# Substitutions in an antibody Fv against a Streptomyces cystatin domain-containing protein

The target was a cystatin domain-containing protein from Streptomyces sp. GS7: MAATYFGLKESSKRAGRTNFLGLAEIEKAETRTVAGTMYYIQVKAGESSCKVAEEANWTPEGCGATDPANAKSCTMRVVHRAWQTAAPYELMGGTCKEL

The starting Fv, numbered sequentially along each chain, was: VH: EVKLEESGGGLVQPGGSLKLSCAASGFDIYDYRTSWVRQTPDKRLELVAATARKTGNKYYPDSVKGRFTISRDRAKNTLYLQMSSLKSEDTAMYYCTRSNGFNDDVFEYWGQGTLVTVSA VL: DIVMTQSQKFMSTSVGDRVTVTCKASQNIQDWLAWYQQKPGQSPKGLIYSADDRFSGVPDRFIGSGSGTDFTLTISNVQSGDLAEYFCQQSYGLIPTFGAGTKLELK

This is the structural model for those sequences.
């Protein structure tokens, strides 16, 4: 899901990580209409093998959590505005920096 | 050191206009969500405007939508609030705020405020 | 809009006491709640975010808890500098909203 991947990548950048957080599992996702769509996302995530400095190489298939058995829960709020084609997603906040 | 310094408050008549400024230092205003929060004489706090980091998306409550405009000048590292069609209920202390580095919807740093009085 | 209710406008306490300030949301806001302190003549300051996380520099005697609709701020070993007004704020919706405040006074 594009909102989840955006949220983990942006969380990784805001936290100053060397490697992106990678998805292990989506535990819950809810939406609310708010001049766009607000996503309330709970995932299990952990360190991926993909470097933030090499974001152009990022893929959902290659950049998952490397140790999913030890992935931890975190939450994100992401707004999606489909009409803003250059930057349709915005991370509002969450707890994924603590991983 | 993060600092926020508001200016531009004053006495204005109903229907008037006023532009508030917030000089920021210690951070780039494009890297954080910045906001205006007001406190009315009865001590109630209300967000009146916010602008997203990077995208510059703007957020307003219904109480000021169409009357207030938030904007930024990156070269001056300054946040603005343009207020028009002012009403007596807009009388408040106006604070410039910045989010923390991770969560955009909390108010980690606050300026000292600038007072706006709307009175005939 | 999400309405935040602080049912007690004033609370009396003594130095050294434990007090609990309450906040109720008009809908489930999960753990997306913050607390602010405002001393007389000063700007608000952040205490708690995400219901139970302290902002940097906040003493550990300030304890946030709750989820869903019911939230508390507990101040253990109250000090004279804690005599201030406390506001809750939801960060769940697109537009944050605040409670009306609870003023902590010396008994």
């Amino acid at each position: 899901m594009a909102a989840t991947y955006f949220g983990l990548k942006e969380s990784s950048k805001r936290a100053g990580r060397t490697n992106f957080l990678g998805l292990a599992e989506i535990e819950k996702a809810e939406t609310r209409t708010v001049a766009g769509t607000m996503y309330y996302i709970q995932v299990k995530a952990g360190e991926s093998s993909c470097k933030v400095a090499e974001e152009a190489n990022w893929t959902p298939e290659g950049c998952g959590a490397t140790d999913p058995a030890n992935a931890k829960s975190c939450t994100m709020r992401v707004v999606h505005r489909a009409w803003q084609t250059a930057a349709p997603y915005e991370l509002m906040g969450g707890t994924c920096k603590e991983l | 050191e993060v600092k926020l310094e508001e200016s531009g408050g004053g006495l204005v008549q109903p229907g008037g206009s006023l532009k508030l400024s917030c000089a920021a230092s210690g951070f780039d205003i494009y890297d954080y969500r910045t906001s205006w929060v007001r406190q009315t004489p009865d001590k109630r706090l209300e967000l009146v405007a916010a602008t997203a980091r990077k995208t510059g998306n703007k957020y307003y409550p219904d109480s000021v939508k169409g009357r207030f405009t938030i904007s930024r000048d990156r070269a001056k590292n300054t946040l603005y609030l343009q207020m028009s069609s002012l009403k007596s209920e807009d009388t408040a202390m106006y604070y410039c705020t910045r989010s923390n580095g991770f969560n955009d919807d909390v108010f980690e740093y606050w300026g000292q405020g600038t007072l706006v009085t709307v009175s005939a | 809009d999400i309405v935040m209710t602080q049912s007690q406008k004033f609370m009396s306490t003594s130095v050294g006491d434990r007090v609990t300030v309450t906040c109720k949301a008009s809908q489930n806001i999960q753990d997306w709640l913050a607390w602010y302190q405002q001393k007389p003549g000063q700007s608000p300051k952040g205490l708690i975010y995400s219901a139970d996380d302290r902002f940097s520099g906040v003493p550990d005697r300030f304890i946030g808890s709750g989820s869903g609709t019911d939230f508390t701020l507990t101040i253990s070993n109250v000090q004279s500098g804690d005599l201030a007004e406390y506001f809750c704020q939801q960060s769940y919706g697109l537009i944050p909203t605040f409670g009306a405040g609870t003023k902590l006074e010396l008994k």

Every structure, and every gain, loss or tie described here, was estimated by computation rather than measured.

## 1. CDR-H2 and CDR-L1

We began with VH Asn57Val + VL Gln30Met, which was predicted to be neutral. Valine could not keep the asparagine's hydrogen bonds to target Gln84 and Glu90, while VL position 30 only grazed the target with either side chain. Those bonds therefore seemed dispensable, and the parent sequence stayed.

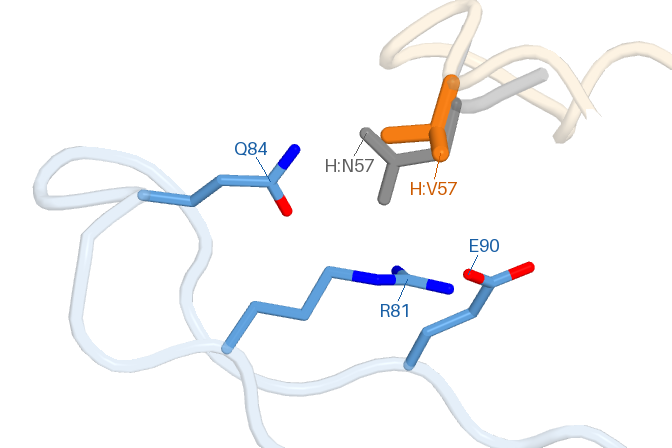
VH Asn57Val, with the old side chain in gray, the new in orange, and target Arg81, Gln84 and Glu90 in blue. These views use one predicted model apiece and draw its polar contacts as dashes; the text follows the consensus of the predictions, so the two can differ.

## 2. CDR-H2 and CDR-L3

VH Arg53Gln + VL Tyr92Phe + VL Leu94Phe ranked worse. The phenylalanines kept the old contacts and added target Arg32 and Met38. But VH Gln53 hardly reached target Arg14, against which the arginine had rested despite their like charges, and VH Phe102 let go of Arg14 too. That loosening may have outweighed the gains.

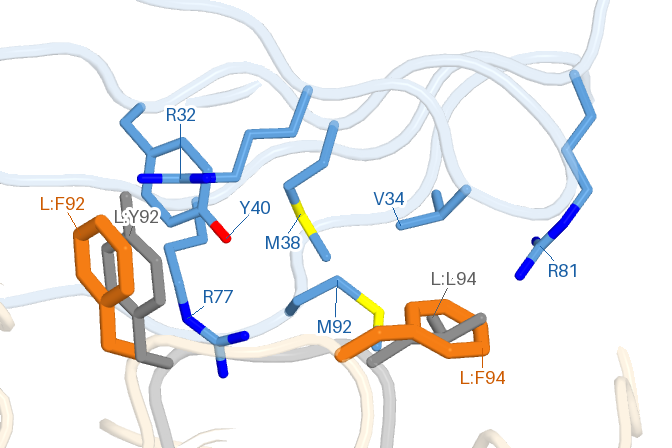
VL Tyr92Phe + VL Leu94Phe, with target Arg32, Val34, Met38 and Tyr40 among the residues drawn.

## 3. CDR-H3

VH Gly101Val + VH Phe102Met gave a better predicted binder. Valine supplied a side chain to lean on target Arg14. Methionine gave up the ring's packing against target Gly94, Cys96 and Lys97 and lay along the helix at Ser11, Arg14 and Ala15. Elsewhere, VL Asp52 gained a salt bridge to target Lys97. A closer fit to the helix plausibly helped, and the pair entered the parent sequence.

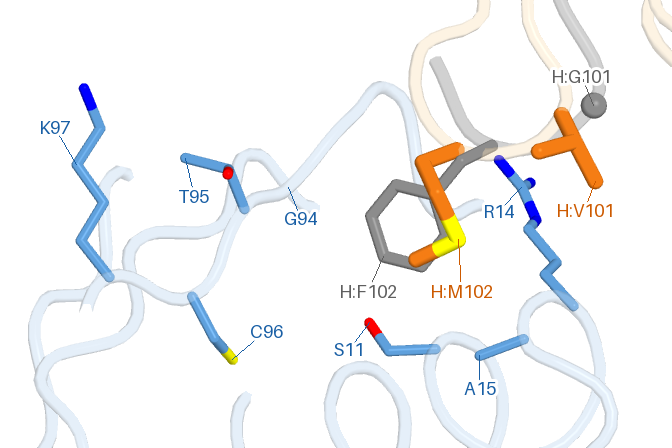
VH Gly101Val + VH Phe102Met, shown with target residues including Ser11, Arg14, Ala15 and Lys97.

## 4. CDR-H3 and CDR-L3

Next came VH Asp104Asn + VL Tyr92Phe + VL Leu94Phe, a poorer predicted binder. Asparagine removed a like-charge approach to target Glu90 and hydrogen-bonded to Arg14, Glu90 and the Leu91 backbone, but it sacrificed the salt bridge to Arg14. VL position 92 also lost its backbone bond to target Arg77. Either loss could have mattered.

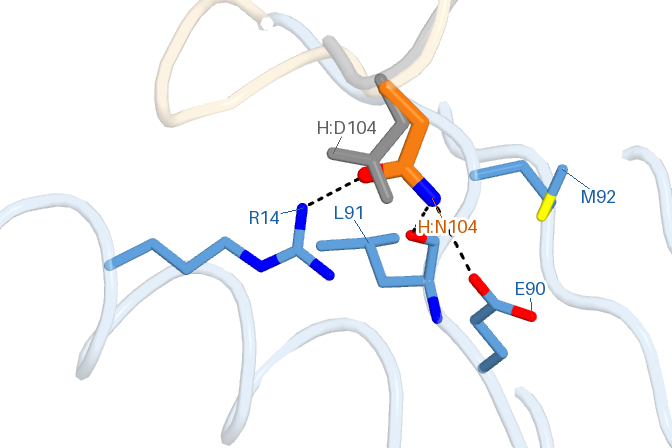
VH Asp104Asn beside target Arg14, Glu90, Leu91 and Met92.

## 5. CDR-H3 and CDR-L3

VH Asn103Asp + VH Asp105Asn + VL Leu94Pro was predicted to be beneficial. Notice that the salt bridge to target Arg77 moved from VH position 105 to 103, while proline kept contact with target Val34 and added Met38. Several backbone hydrogen bonds disappeared, so perhaps a better-placed charge or a stiffer CDR-L3 compensated. This mutant became the parent sequence.

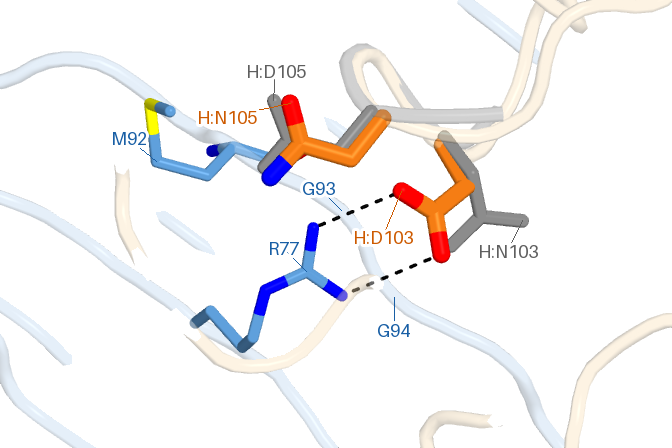
VH Asn103Asp + VH Asp105Asn near target Arg77, Met92, Gly93 and Gly94.

## 6. CDR-H2, CDR-L2 and CDR-L3

With VH Ala52Ser + VL Asp53Tyr + VL Tyr92Trp, the ranking was essentially unchanged. VL Tyr53 traded a salt bridge to target Lys97 for packing against Thr95 and Lys97 and hydrogen bonds to the target backbone, apparently an even exchange. Tryptophan reproduced the tyrosine's contacts, and serine stayed peripheral. We kept the parent sequence.

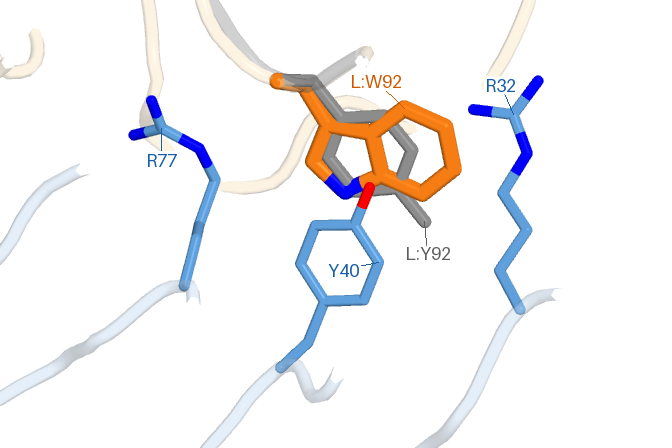
VL Tyr92Trp with target Arg32, Tyr40 and Arg77.

## 7. CDR-H3, CDR-L2 and CDR-L3

VH Asp103His + VL Asp53Leu + VL Tyr92Leu ranked far worse. The salt bridges from these aspartates to target Arg77 and Lys97 both vanished, with little in their place. VL Leu92 still met target Tyr40, but lost Arg32 and shifted its backbone bond to Arg77. Leaving basic target residues without their acidic partners was a likely cost.

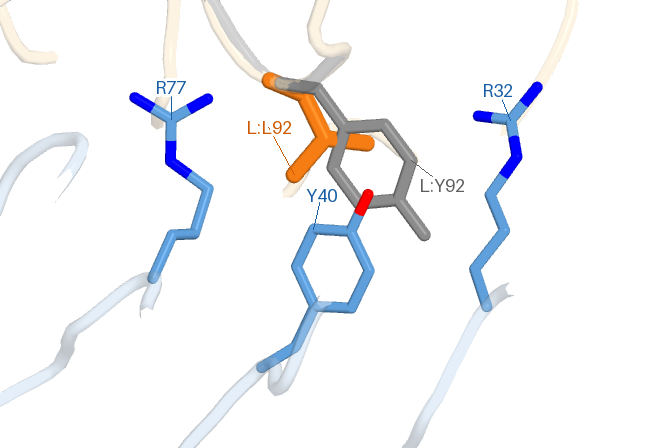
VL Tyr92Leu alongside target Arg32, Tyr40 and Arg77.

## 8. CDR-H2 and CDR-H3

The mutant VH Asn57Gln + VH Asn105Tyr was a poorer predicted binder. Glutamine lost the bonds to target Gln84 and Glu90, though valine had done so without apparent penalty. Tyrosine settled against target Met38, Arg77 and Met92, yet VH Asp103 and VL Trp32 lost packing against target Gly93 and Gly94, respectively. The bulky ring may have displaced its neighbors.

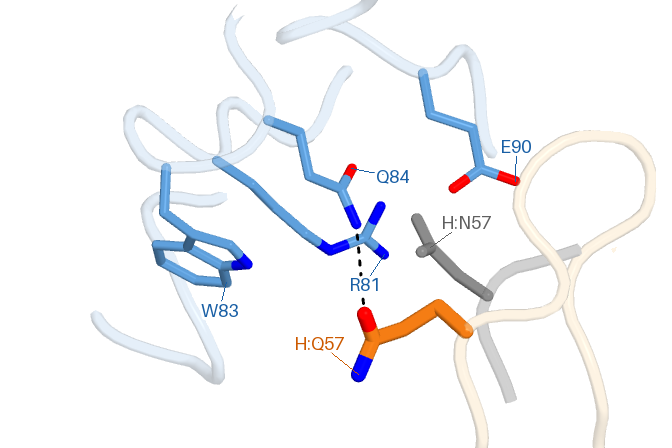
VH Asn57Gln with target Arg81, Trp83, Gln84 and Glu90.

## 9. CDR-H2 and CDR-H3

VH Asn57Ser + VH Met102Leu + VH Asp104Ala was predicted to be deleterious. Branched leucine lost methionine's fit along the target helix, alanine could not pair with target Arg14, and serine dropped the bonds to target Gln84 and Glu90. The backbone bonds to target Met92 and Gly94 survived, which suggested that they could not replace side-chain contact with the helix.

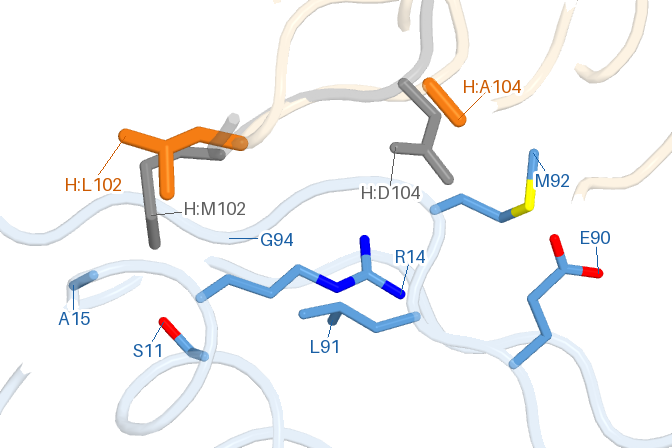
VH Met102Leu + VH Asp104Ala, with target residues including Ser11, Arg14, Ala15 and Met92.

## 10. CDR-H2 and CDR-H3

VH Lys54Arg + VH Tyr59Met + VH Asn100His ranked better. None of the new side chains held a steady target contact, and replacing tyrosine removed hydrogen bonds to target Arg81 and Glu90. VH Val101 did gain a backbone bond to target Arg14, but the contacts did not really explain the result. All three substitutions joined the parent sequence.

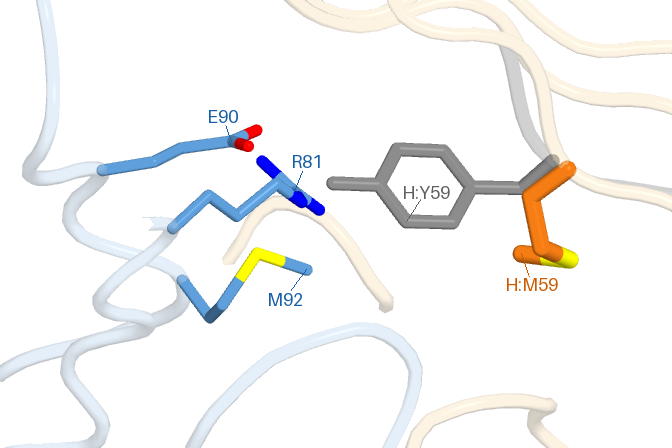
VH Tyr59Met with target Arg81, Glu90 and Met92.

## 11. CDR-H1, CDR-H3 and CDR-L3

VH Arg33Ala + VH Asp104Glu + VL Tyr92Phe produced a poorer predicted binder. Glutamate kept the salt bridge to target Arg14, phenylalanine kept the contacts with target Tyr40, and alanine gave up only a faint touch on target Met92. However, VH Val101 lost its backbone bond to Arg14. Perhaps the longer acid, or the missing arginine, disturbed the loop.

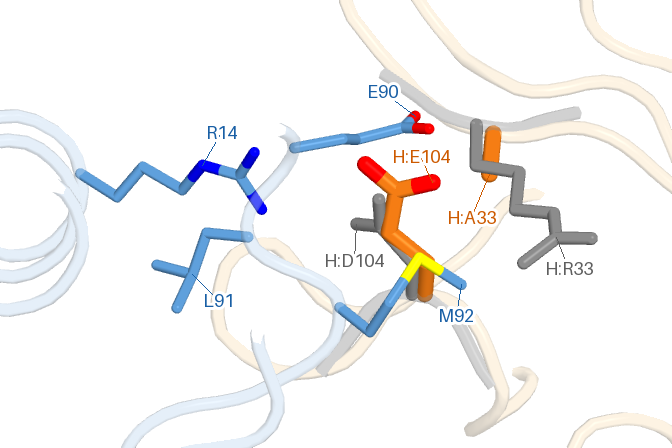
VH Asp104Glu + VH Arg33Ala, shown with target Arg14, Glu90, Leu91 and Met92.

## 12. CDR-H3 and CDR-L2

For VH Val101Ser + VH Asn105Arg + VL Ser50Asn, the ranking was far worse. The complex could not be modelled reliably, so we can only reason from the parent sequence. There, VH Val101 lay against target Arg14 and VL Ser50 hydrogen-bonded to target Thr95 and Lys97. An arginine at VH position 105 might also have repelled nearby target Arg77.

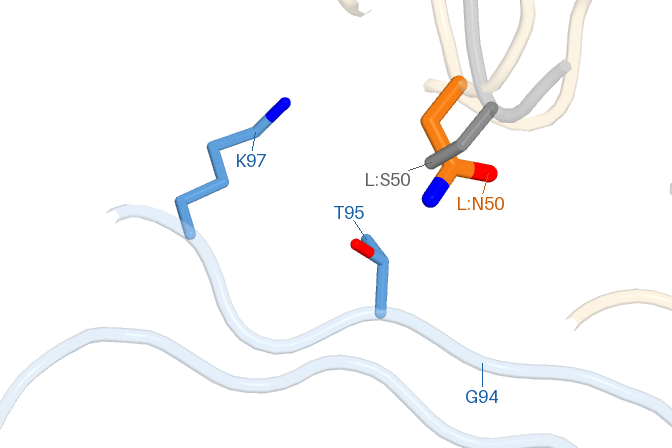
VL Ser50Asn with target Gly94, Thr95 and Lys97.

## 13. CDR-H2 and CDR-H3

VH Arg53Gln + VH Val106Asp was predicted to be strongly deleterious. Once more, glutamine gave up the arginine's packing against target Arg14, and VL Ser50 lost its bonds to target Lys97. VH position 106 had no lasting target contact either way, so any harm from the aspartate was presumably indirect, perhaps through the shape of CDR-H3.

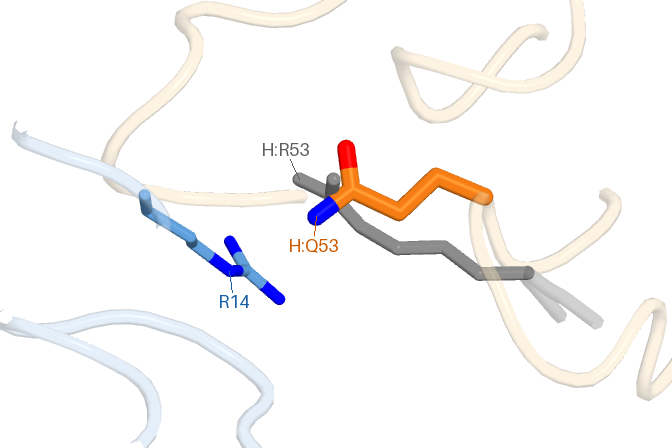
VH Arg53Gln beside target Arg14.

## 14. CDR-L3

VL Ser91Thr + VL Tyr92Trp ranked worse. Both positions kept their backbone bonds, to target Arg77 and Tyr40 respectively, and the ring still lay against Tyr40. The contacts offered no explanation. Since tryptophan had appeared in a neutral mutant, threonine's extra methyl group was a suspect, though an unproven one.

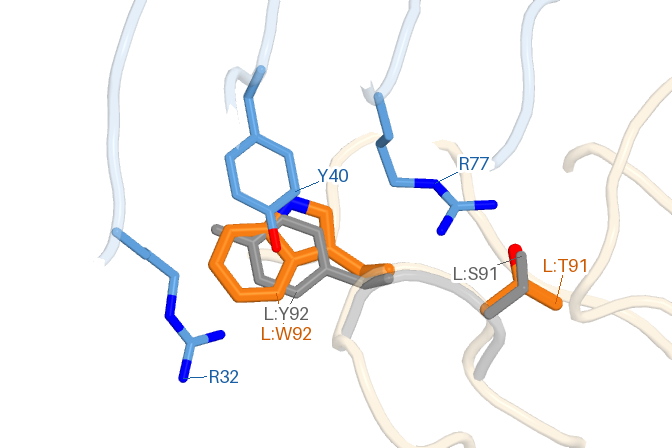
VL Ser91Thr + VL Tyr92Trp with target Arg32, Tyr40 and Arg77.

## 15. CDR-H3 and CDR-L3

VH Asp104Lys + VL Pro94Ile was a far poorer predicted binder. The charge reversal made a salt bridge to target Glu90 but set a positive charge beside Arg14. VH Val101 and Met102 lost packing against target Arg14 and Ser11, respectively, while isoleucine added target Met38. Arg14 seemed the more valuable partner for VH position 104.

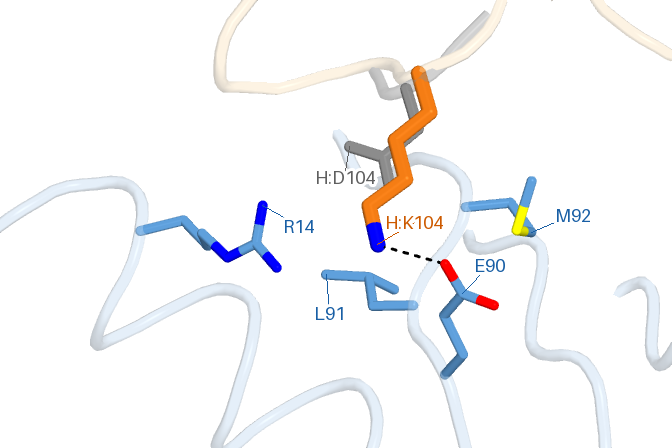
VH Asp104Lys with target Arg14, Glu90, Leu91 and Met92.

## 16. CDR-L3

VL Tyr92Trp + VL Gly93Tyr ranked far worse. The rings made packing contacts with target Tyr40, Arg77 and Arg32, but the backbone bond to Tyr40 broke. VH Asp103, VL Trp32 and VL Ser50 each lost a contact too. The glycine may have allowed a loop shape that a bulky residue could not.

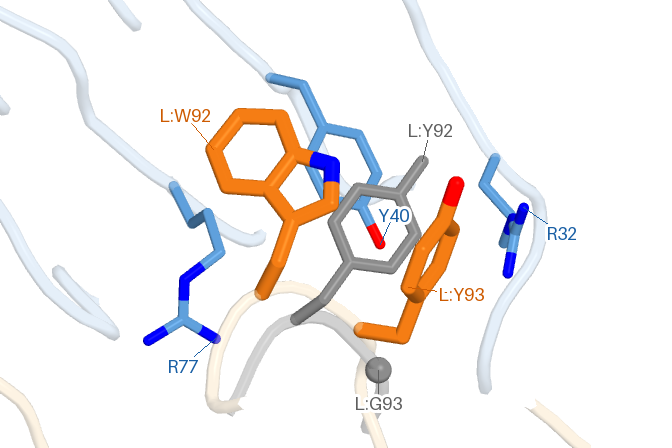
VL Tyr92Trp + VL Gly93Tyr near target Arg32, Tyr40 and Arg77.

## What the predictions favor

The best design was mutant 10, which also carried the substitutions of mutants 3 and 5. It ranked far better than the starting Fv, with a confidently predicted interface.

Its sequence was: VH: EVKLEESGGGLVQPGGSLKLSCAASGFDIYDYRTSWVRQTPDKRLELVAATARRTGNKMYPDSVKGRFTISRDRAKNTLYLQMSSLKSEDTAMYYCTRSHVMDDNVFEYWGQGTLVTVSA VL: DIVMTQSQKFMSTSVGDRVTVTCKASQNIQDWLAWYQQKPGQSPKGLIYSADDRFSGVPDRFIGSGSGTDFTLTISNVQSGDLAEYFCQQSYGPIPTFGAGTKLELK

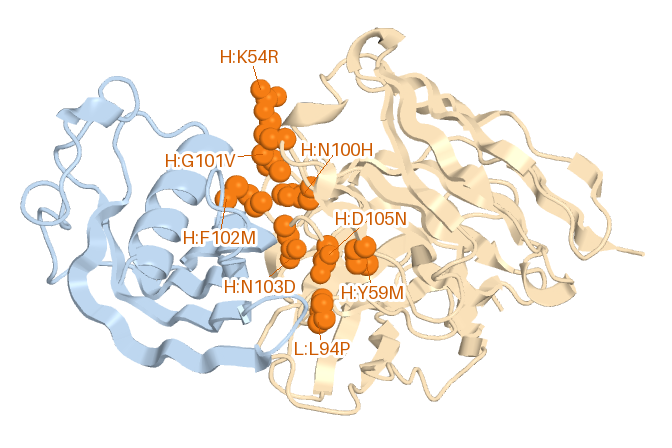
The final complex, with the target in pale blue, the Fv in pale orange and side chains that differ from the start as orange spheres.

Substitutions always came in groups, so each preference is an inference. At the target helix, the predictions favored surrounding Arg14 with VH Arg53, a small hydrophobic Val101, a flexible Met102 and a short, acidic Asp104. VH positions 102 and 104 also bonded, backbone to backbone, with target Gly94 and Met92.

On the strands, they favored acids facing basic residues: VH Asp103 for target Arg77, and VL Asp52 and Asp53 for target Lys97, although tyrosine seemed tolerable at VL position 53. Small, polar VL Ser50 served target Thr95 and Lys97. Aromatic VL Trp32 and Tyr92 covered target Arg77 and Tyr40, while compact VL Pro94 met target Val34. Hydrogen bonds to target Arg81, Gln84 and Glu90 looked less important.

The predictions argued against replacing VH Asp104, removing acids without compensating contacts, adding new positive charges beside target Arg14 or Arg77, and putting bulky residues at VH position 105 or VL position 93, even where they made new contacts.